# Designing a nanobody against a bacterial DUF309 protein

The target is a bacterial DUF309 domain-containing protein, possibly a single domain of it. Its binding site spans helices and a loop, mixing charged, aromatic and aliphatic side chains.

Target sequence: MHDEARMEDLFLRGLEAYHSGEYFDAHEHWEDLWSDYHFEDRRFIQGLIQMSVSFFHLQNKNLNGAKGLLRKCLEKFDDYSGVQRNIDVDSLKECLITIQKEYVKIDNSSNFNWDLIPELI

Starting nanobody (the binder): EVQLVESGGGLVQPGGSLTLSCAASGSTIEFYSMAWYRQAPGKKRELVAGISSKDRTGYADSVKGRFTISRDNAKNSVYLQMNSLRAEDTAVYYCAVDRRPLDDYDHWGQGTLVTVSS

The predicted pose of the binder on its target:
Amino acid sequence: MHDEARMEDLFLRGLEAYHSGEYFDAHEHWEDLWSDYHFEDRRFIQGLIQMSVSFFHLQNKNLNGAKGLLRKCLEKFDDYSGVQRNIDVDSLKECLITIQKEYVKIDNSSNFNWDLIPELI
Amino acid sequence: EVQLVESGGGLVQPGGSLTLSCAASGSTIEFYSMAWYRQAPGKKRELVAGISSKDRTGYADSVKGRFTISRDNAKNSVYLQMNSLRAEDTAVYYCAVDRRPLDDYDHWGQGTLVTVSS
């Protein structure tokens, strides 16, 4: 498999896993992409990894871990605007800020409103 | 803790060549992604070239075909061969290591100045 084709496959498999709520699997595909290759928007992929791990922590009742990773992914996405890999990053950042506020309001992960999780197109 | 020291910067005429070196100490770089970034005055730091732990390389469009990144794990060093230099390549060049995707912290060197001028 050519590097470009494998890079695209890893990105799309991560996206598929993310939309299925399989956040651990999403981060593994995107981590393979991030670790095995070097490319211009690698920091955007790092942001996607951190976001998926934030939601994975949430699924596993680790609200403090979820908060930490969400802060980190927002820092990565701050380098981007407009459309990146067919994702509206400006809208994504707004959704993630809303989730960050929700993390602060709830006492534990069982109270989280999962309807807040954005689709990545 | 890894420490990165860049060298090889200087003044060069347009069309010229330079080789930048990045010597790492404190940890082996063999298993990490390494990159060169640059920052021109009044601009934000941008990726120039990177090399993964499996020696896969990637380049910014502005330098493709002119710059080559390589690593020598025996010397714990990373290099940037810069050919066909242009005035737009004038910047401070930084070597960096990305150790893990969940870490906040990238390790950077102090930078080496490249000036491309007649």

All structures and binding outcomes here are computed, not measured. Numbering is sequential along each chain rather than following an antibody scheme.

## Met34Tyr + Asp98Trp

Binder Met34 in CDR1 grazes target His38, while Asp98 in CDR3 rests against target Trp34 and forms a salt bridge with Arg42. What happens to binding when both become aromatic?

Prediction: Binding probably deteriorates. No reliable pose emerges. Lost charge pairing or added bulk could be responsible.

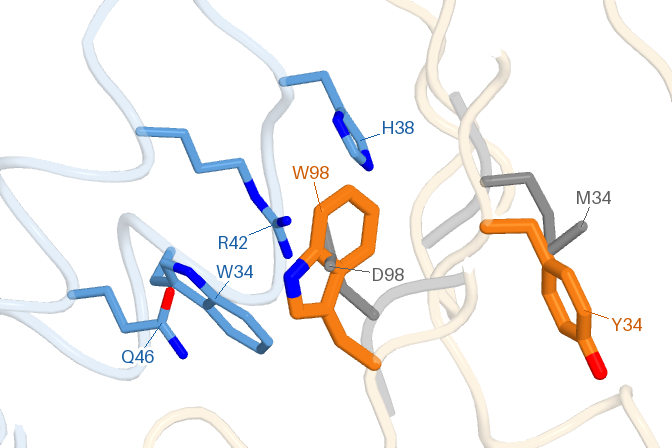
Met34Tyr + Asp98Trp, with old side chains gray, new ones orange, and target Trp34, His38, Arg42 and Gln46 blue. In every panel, a dashed line is a polar contact in that particular model; a bond that most other predictions lack is treated as absent in the text.

## Ile51Val

Binder Ile51 in CDR2 only brushes target His38. Does valine improve recognition?

Prediction: No, recognition is expected to stay about level, and the starting design remains the running best. Valine makes the same marginal contact, suggesting that the missing carbon matters little.

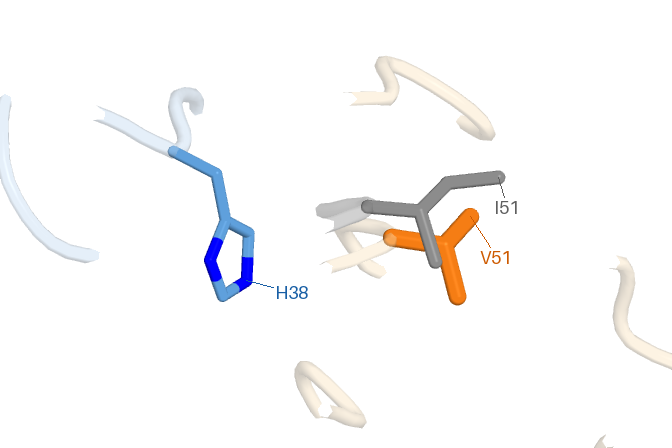
Ile51Val with target His38.

## Arg56Asn

Binder Arg56 in CDR2 lies against target Tyr37, near the similarly charged Arg6. Does asparagine sacrifice predicted binding strength?

Prediction: No, computed strength improves, and this candidate becomes the running best. Asn56 keeps the Tyr37 contact and hydrogen-bonds to the backbone of target Asp36. That bond and reduced repulsion plausibly both help.

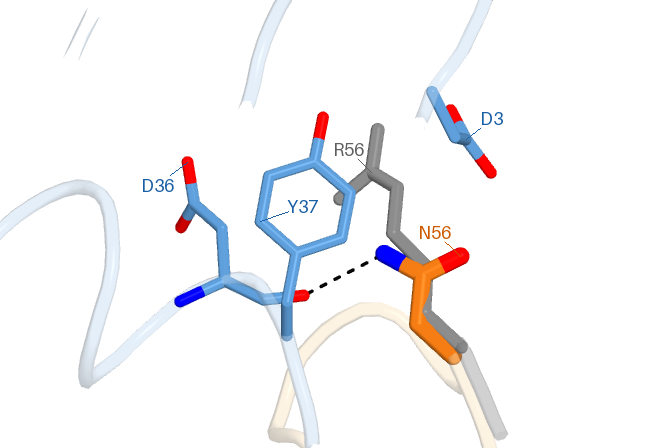
Arg56Asn with target Asp3, Asp36 and Tyr37.

## Ala35Asn + Tyr105Trp

Binder Ala35 in CDR1 skims target His38, and Tyr105 in CDR3 has no consistent target contact. Is this variant predicted to bind more tightly than the running best?

Prediction: No, modelled binding is weaker. The pose is uncertain, so neither change can be singled out.

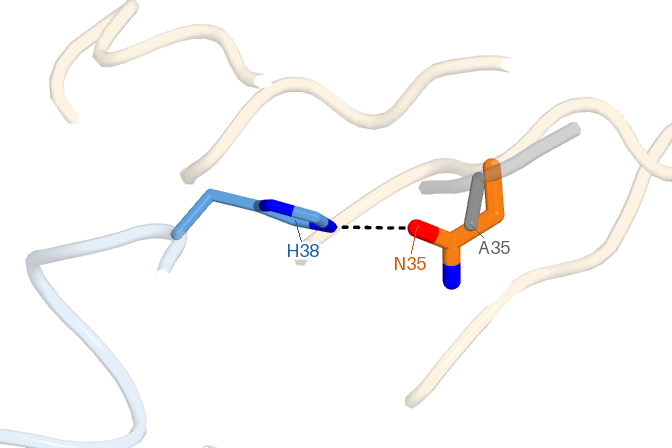
Ala35Asn with target His38.

## Met34Ala + Arg100Gly

Binder Met34 lightly touches target His38, and Arg100 in CDR3 just reaches target Trp34 and Gln46. What happens to binding when both shrink?

Prediction: Binding probably improves, and both changes carry forward. The contacts remain marginal and do not explain the gain. Less bulk or a more flexible CDR3 may help.

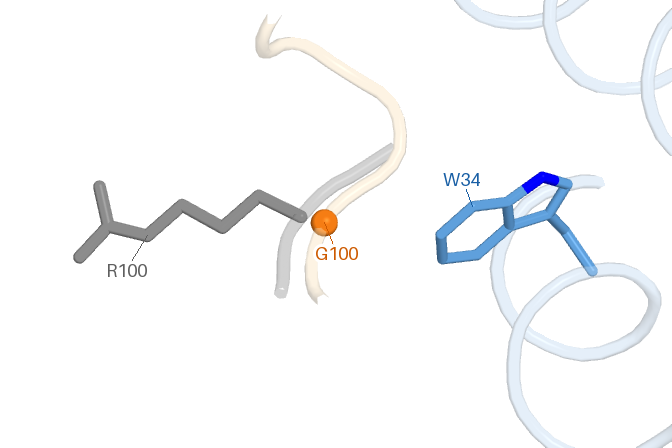
Arg100Gly with target Trp34.

## Ala34Met + Asn56Tyr

Binder Ala34 grazes target His38, while Asn56 bonds to the target's Asp36 backbone and touches Tyr37. Does enlarging both improve recognition?

Prediction: No, recognition is expected to worsen. Met34 makes no consistent contact. Tyr56 still meets Tyr37 but hydrogen-bonds to target Asp3 instead, and binder Ser52 loses its packing against Asp36. A looser fit there may contribute, though neither change is isolated.

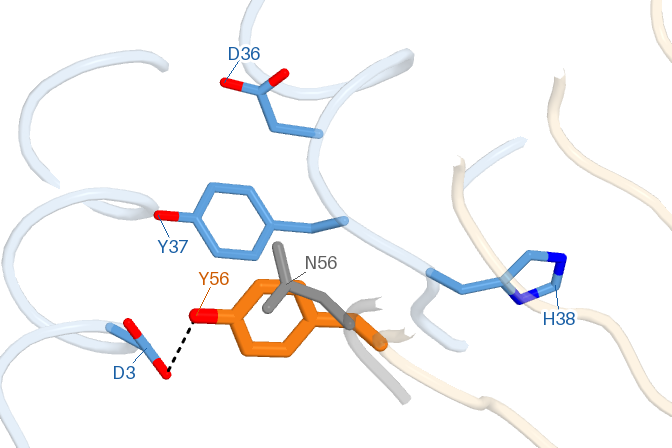
Asn56Tyr with target Asp3, Asp36, Tyr37 and His38.

## Asp98Gln

Binder Asp98 sits against target Trp34 and pairs with Arg42. Does neutral glutamine sacrifice predicted strength?

Prediction: Yes, computed strength falls. Gln98 retains the Trp34 contact but loses the salt bridge, the likely cause. Binder Asp104 also trades a salt bridge with target Lys76 for one with Lys72 and no longer lies near Glu75.

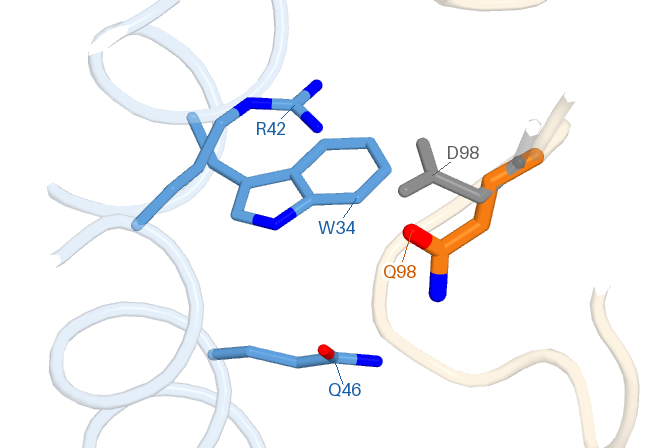
Asp98Gln with target Trp34, Arg42 and Gln46.

## Ser33Thr

Binder Ser33 in CDR1 hydrogen-bonds to target Arg42. Is the threonine variant expected to bind more tightly than the running best?

Prediction: No, modelled binding is far weaker. Thr33 presses against target His38 and Arg42 without that bond, while binder Ser52 and Asn56 lose packing against target Asp36 and Tyr37, respectively. The extra methyl group may crowd this region.

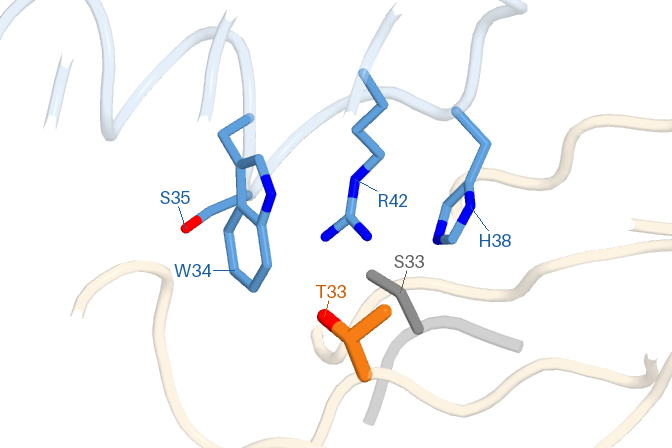
Ser33Thr with target Trp34, Ser35, His38 and Arg42.

## Ser52Ala

Binder Ser52 in CDR2 nestles against target Asp36 and Tyr37, hydrogen-bonding to the Asp36 backbone. What happens to binding with alanine here?

Prediction: Binding probably deteriorates. Alanine keeps both packing contacts but loses the bond, suggesting that the hydroxyl matters.

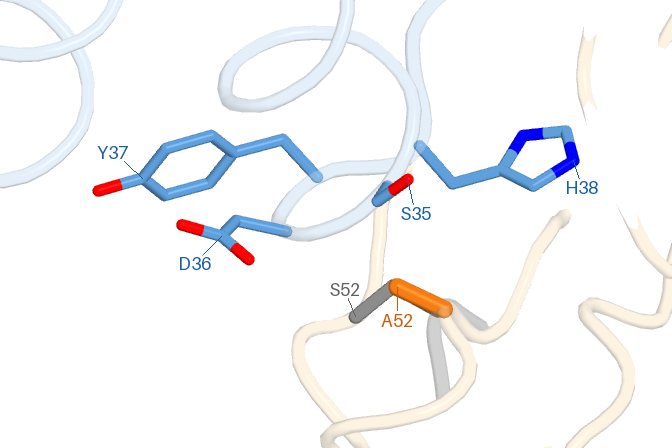
Ser52Ala with target Ser35, Asp36, Tyr37 and His38.

## Pro101Asn

Binder Pro101 in CDR3 lies against target Glu31, Trp34 and Ile49, and its backbone hydrogen-bonds to Gln46 and Gln50. Does asparagine improve recognition?

Prediction: No, computed recognition worsens sharply. No dependable pose is found. Proline's ring likely supplies both nonpolar packing and a rigid backbone that positions those bonds.

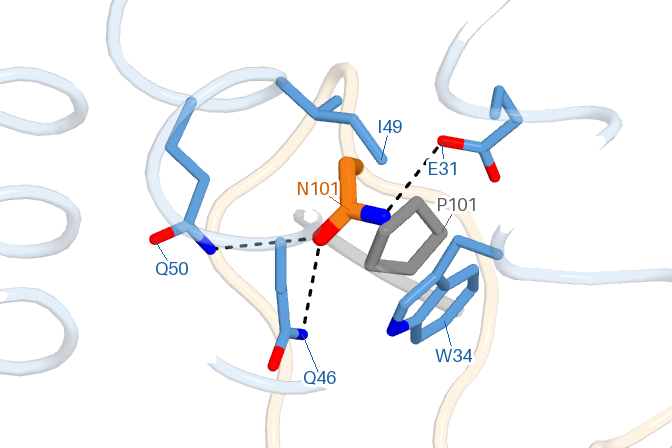
Pro101Asn with target Glu31, Trp34, Gln46, Ile49 and Gln50.

## Ser52Tyr + Asp98Glu

Binder Ser52 engages target Asp36 and Tyr37, while Asp98 engages target Trp34 and Arg42. Do these larger replacements sacrifice predicted strength?

Prediction: Yes, modelled strength declines. The pose shifts, with Tyr52 meeting target His38 and Arg42, and Glu98 retaining Trp34 but no salt bridge. Binder Tyr52 and the Gly58 backbone hydrogen-bond to His38, and Asp104 pairs with target Lys72. However, binder Ser33 loses its bond, and Lys54 and Asn56 lose packing. The new contacts apparently fail to compensate.

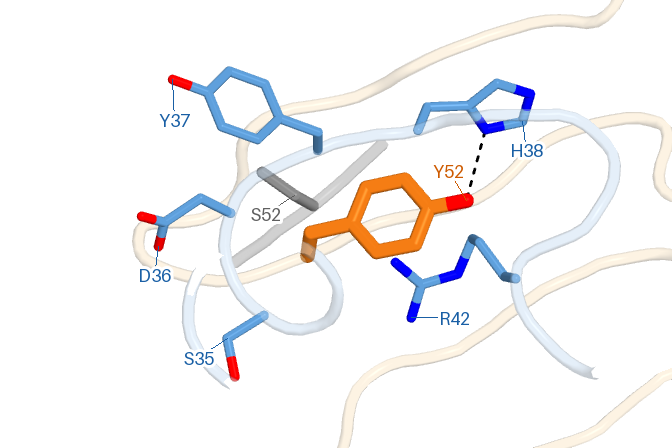
Ser52Tyr with target Asp36, Tyr37, His38 and Arg42.

## Ala34Leu + Asp104Phe

Binder Ala34 brushes target His38. Asp104 in CDR3 forms salt bridges with target Arg71 and Lys76, touches Lys72 and lies near Glu75. Is this more hydrophobic variant predicted to bind more tightly?

Prediction: No, computed binding is much weaker. The pose is unresolved. Removing an acid from a mostly positive patch is a plausible cause, but the leucine may also contribute.

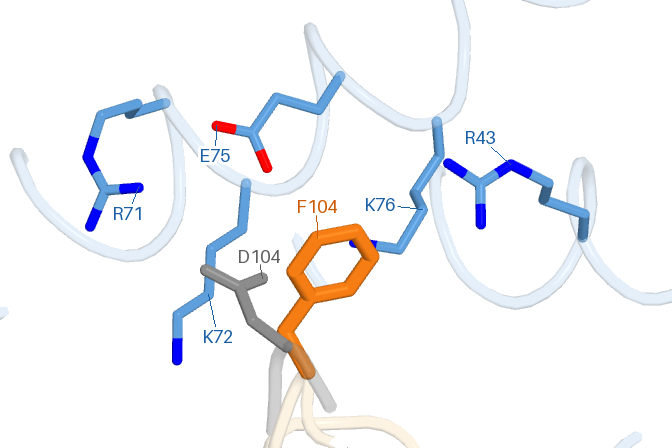
Asp104Phe with target Arg71, Lys72, Glu75 and Lys76.

## Ser53Gly

Binder Ser53 in CDR2 makes glancing contact with target Ser35. What happens to binding when its side chain is removed?

Prediction: Binding probably deteriorates. Glycine keeps the same faint touch, so the contacts leave this unexplained.

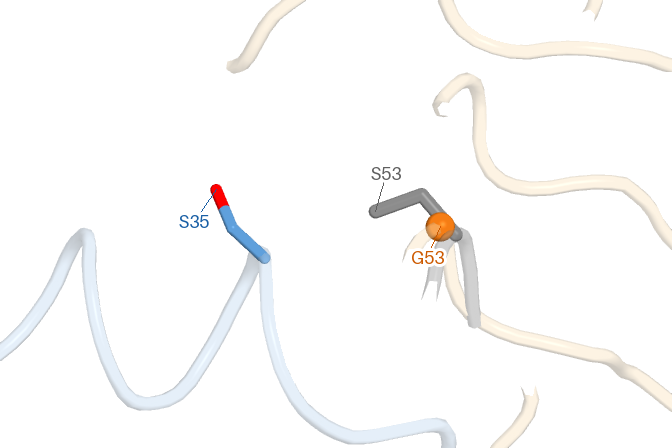
Ser53Gly with target Ser35.

## Asp106Glu

Binder Asp106 in CDR3 scarcely reaches target Arg43. Does the longer acid improve recognition?

Prediction: Yes, recognition is expected to improve, and this candidate becomes the running best. Glu106 has no consistent target contact, but binder Asp104 gains a hydrogen bond to target Gln50, so the benefit may be indirect.

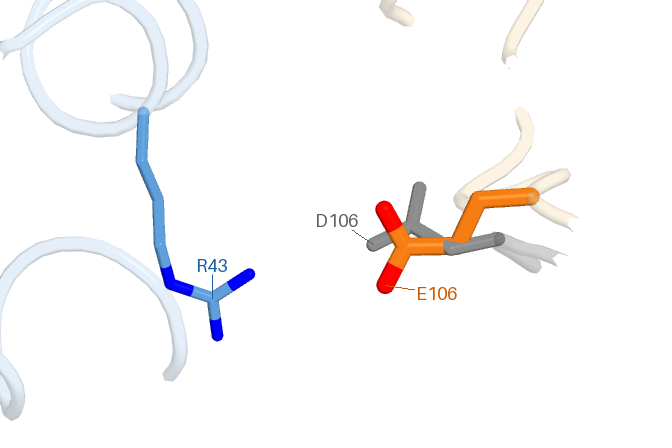
Asp106Glu with target Arg43.

## Asp98Gln in the Glu106 background

Binder Asp98 still contacts target Trp34 and pairs with Arg42. Does glutamine sacrifice predicted strength in this setting?

Prediction: Yes, computed strength drops steeply. Gln98 again keeps only the Trp34 contact, reinforcing the inference that the salt bridge matters.

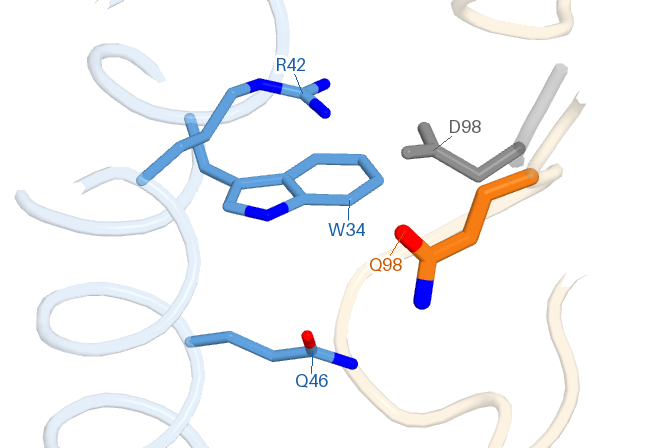
Asp98Gln with target Trp34, Arg42 and Gln46.

## Ser33Thr in the Glu106 background

Binder Ser33 still hydrogen-bonds to target Arg42. Is the threonine variant expected to bind more tightly than this running best?

Prediction: No, modelled binding is far weaker. Thr33 again presses against target His38 and Arg42, but here it keeps the hydrogen bond. Crowding therefore seems a better explanation for both threonine results than loss of the bond.

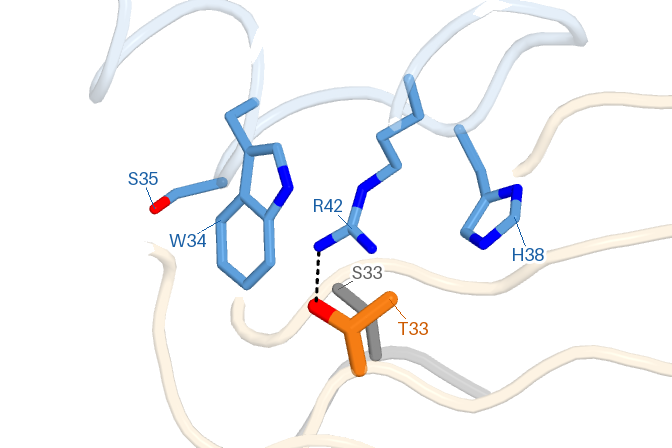
Ser33Thr with target Trp34, Ser35, His38 and Arg42.

## Met34Ala + Arg56Asn + Arg100Gly + Asp106Glu

The best design overall carries these four changes and is predicted to bind far better than the start. Confidence in its modelled interface is moderate.

Final sequence: EVQLVESGGGLVQPGGSLTLSCAASGSTIEFYSAAWYRQAPGKKRELVAGISSKDNTGYADSVKGRFTISRDNAKNSVYLQMNSLRAEDTAVYYCAVDRGPLDDYEHWGQGTLVTVSS

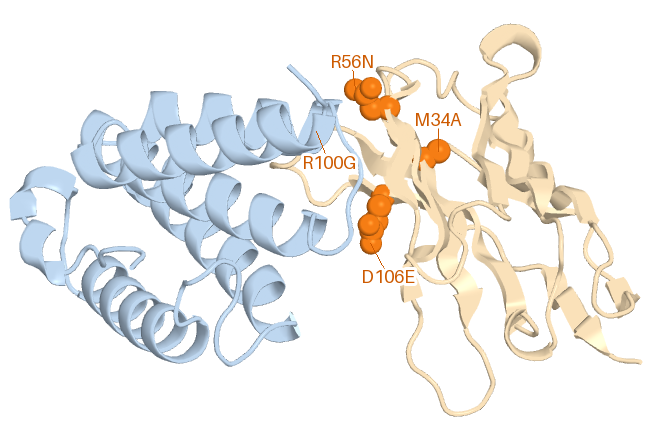
The final complex, with the target pale blue, the binder pale orange and the changed side chains as orange spheres.

## What this target wants from a binder

Around target Asp36 and Tyr37, the predictions favor compact polar side chains that bond to the backbone, as binder Ser52 and Asn56 do. Binder Lys54 adds a salt bridge to Asp36, and framework Leu47 rests against target His38, though neither is varied. Target Arg42 appears best served by a small hydroxyl at binder position 33 and a short acid at 98.

Along the helices, the models favor rigid, nonpolar Pro101 against target Trp34 and Ile49. Its untested neighbor Leu102 covers target Val53 and Leu69, and an acid at binder position 104 suits target Lys72 and Lys76. At the margins, the predictions prefer binder Ser53, Glu106 and the small Ala34 and Gly100 as a pair.

The predictions argue against branching at binder position 33, removing the hydroxyl at 52, placing arginine at 56, neutralizing 98 or swapping proline for asparagine at 101. Bulky residues at 34, 52, 56, 98 and 104 also look unfavorable, although that evidence comes from paired changes.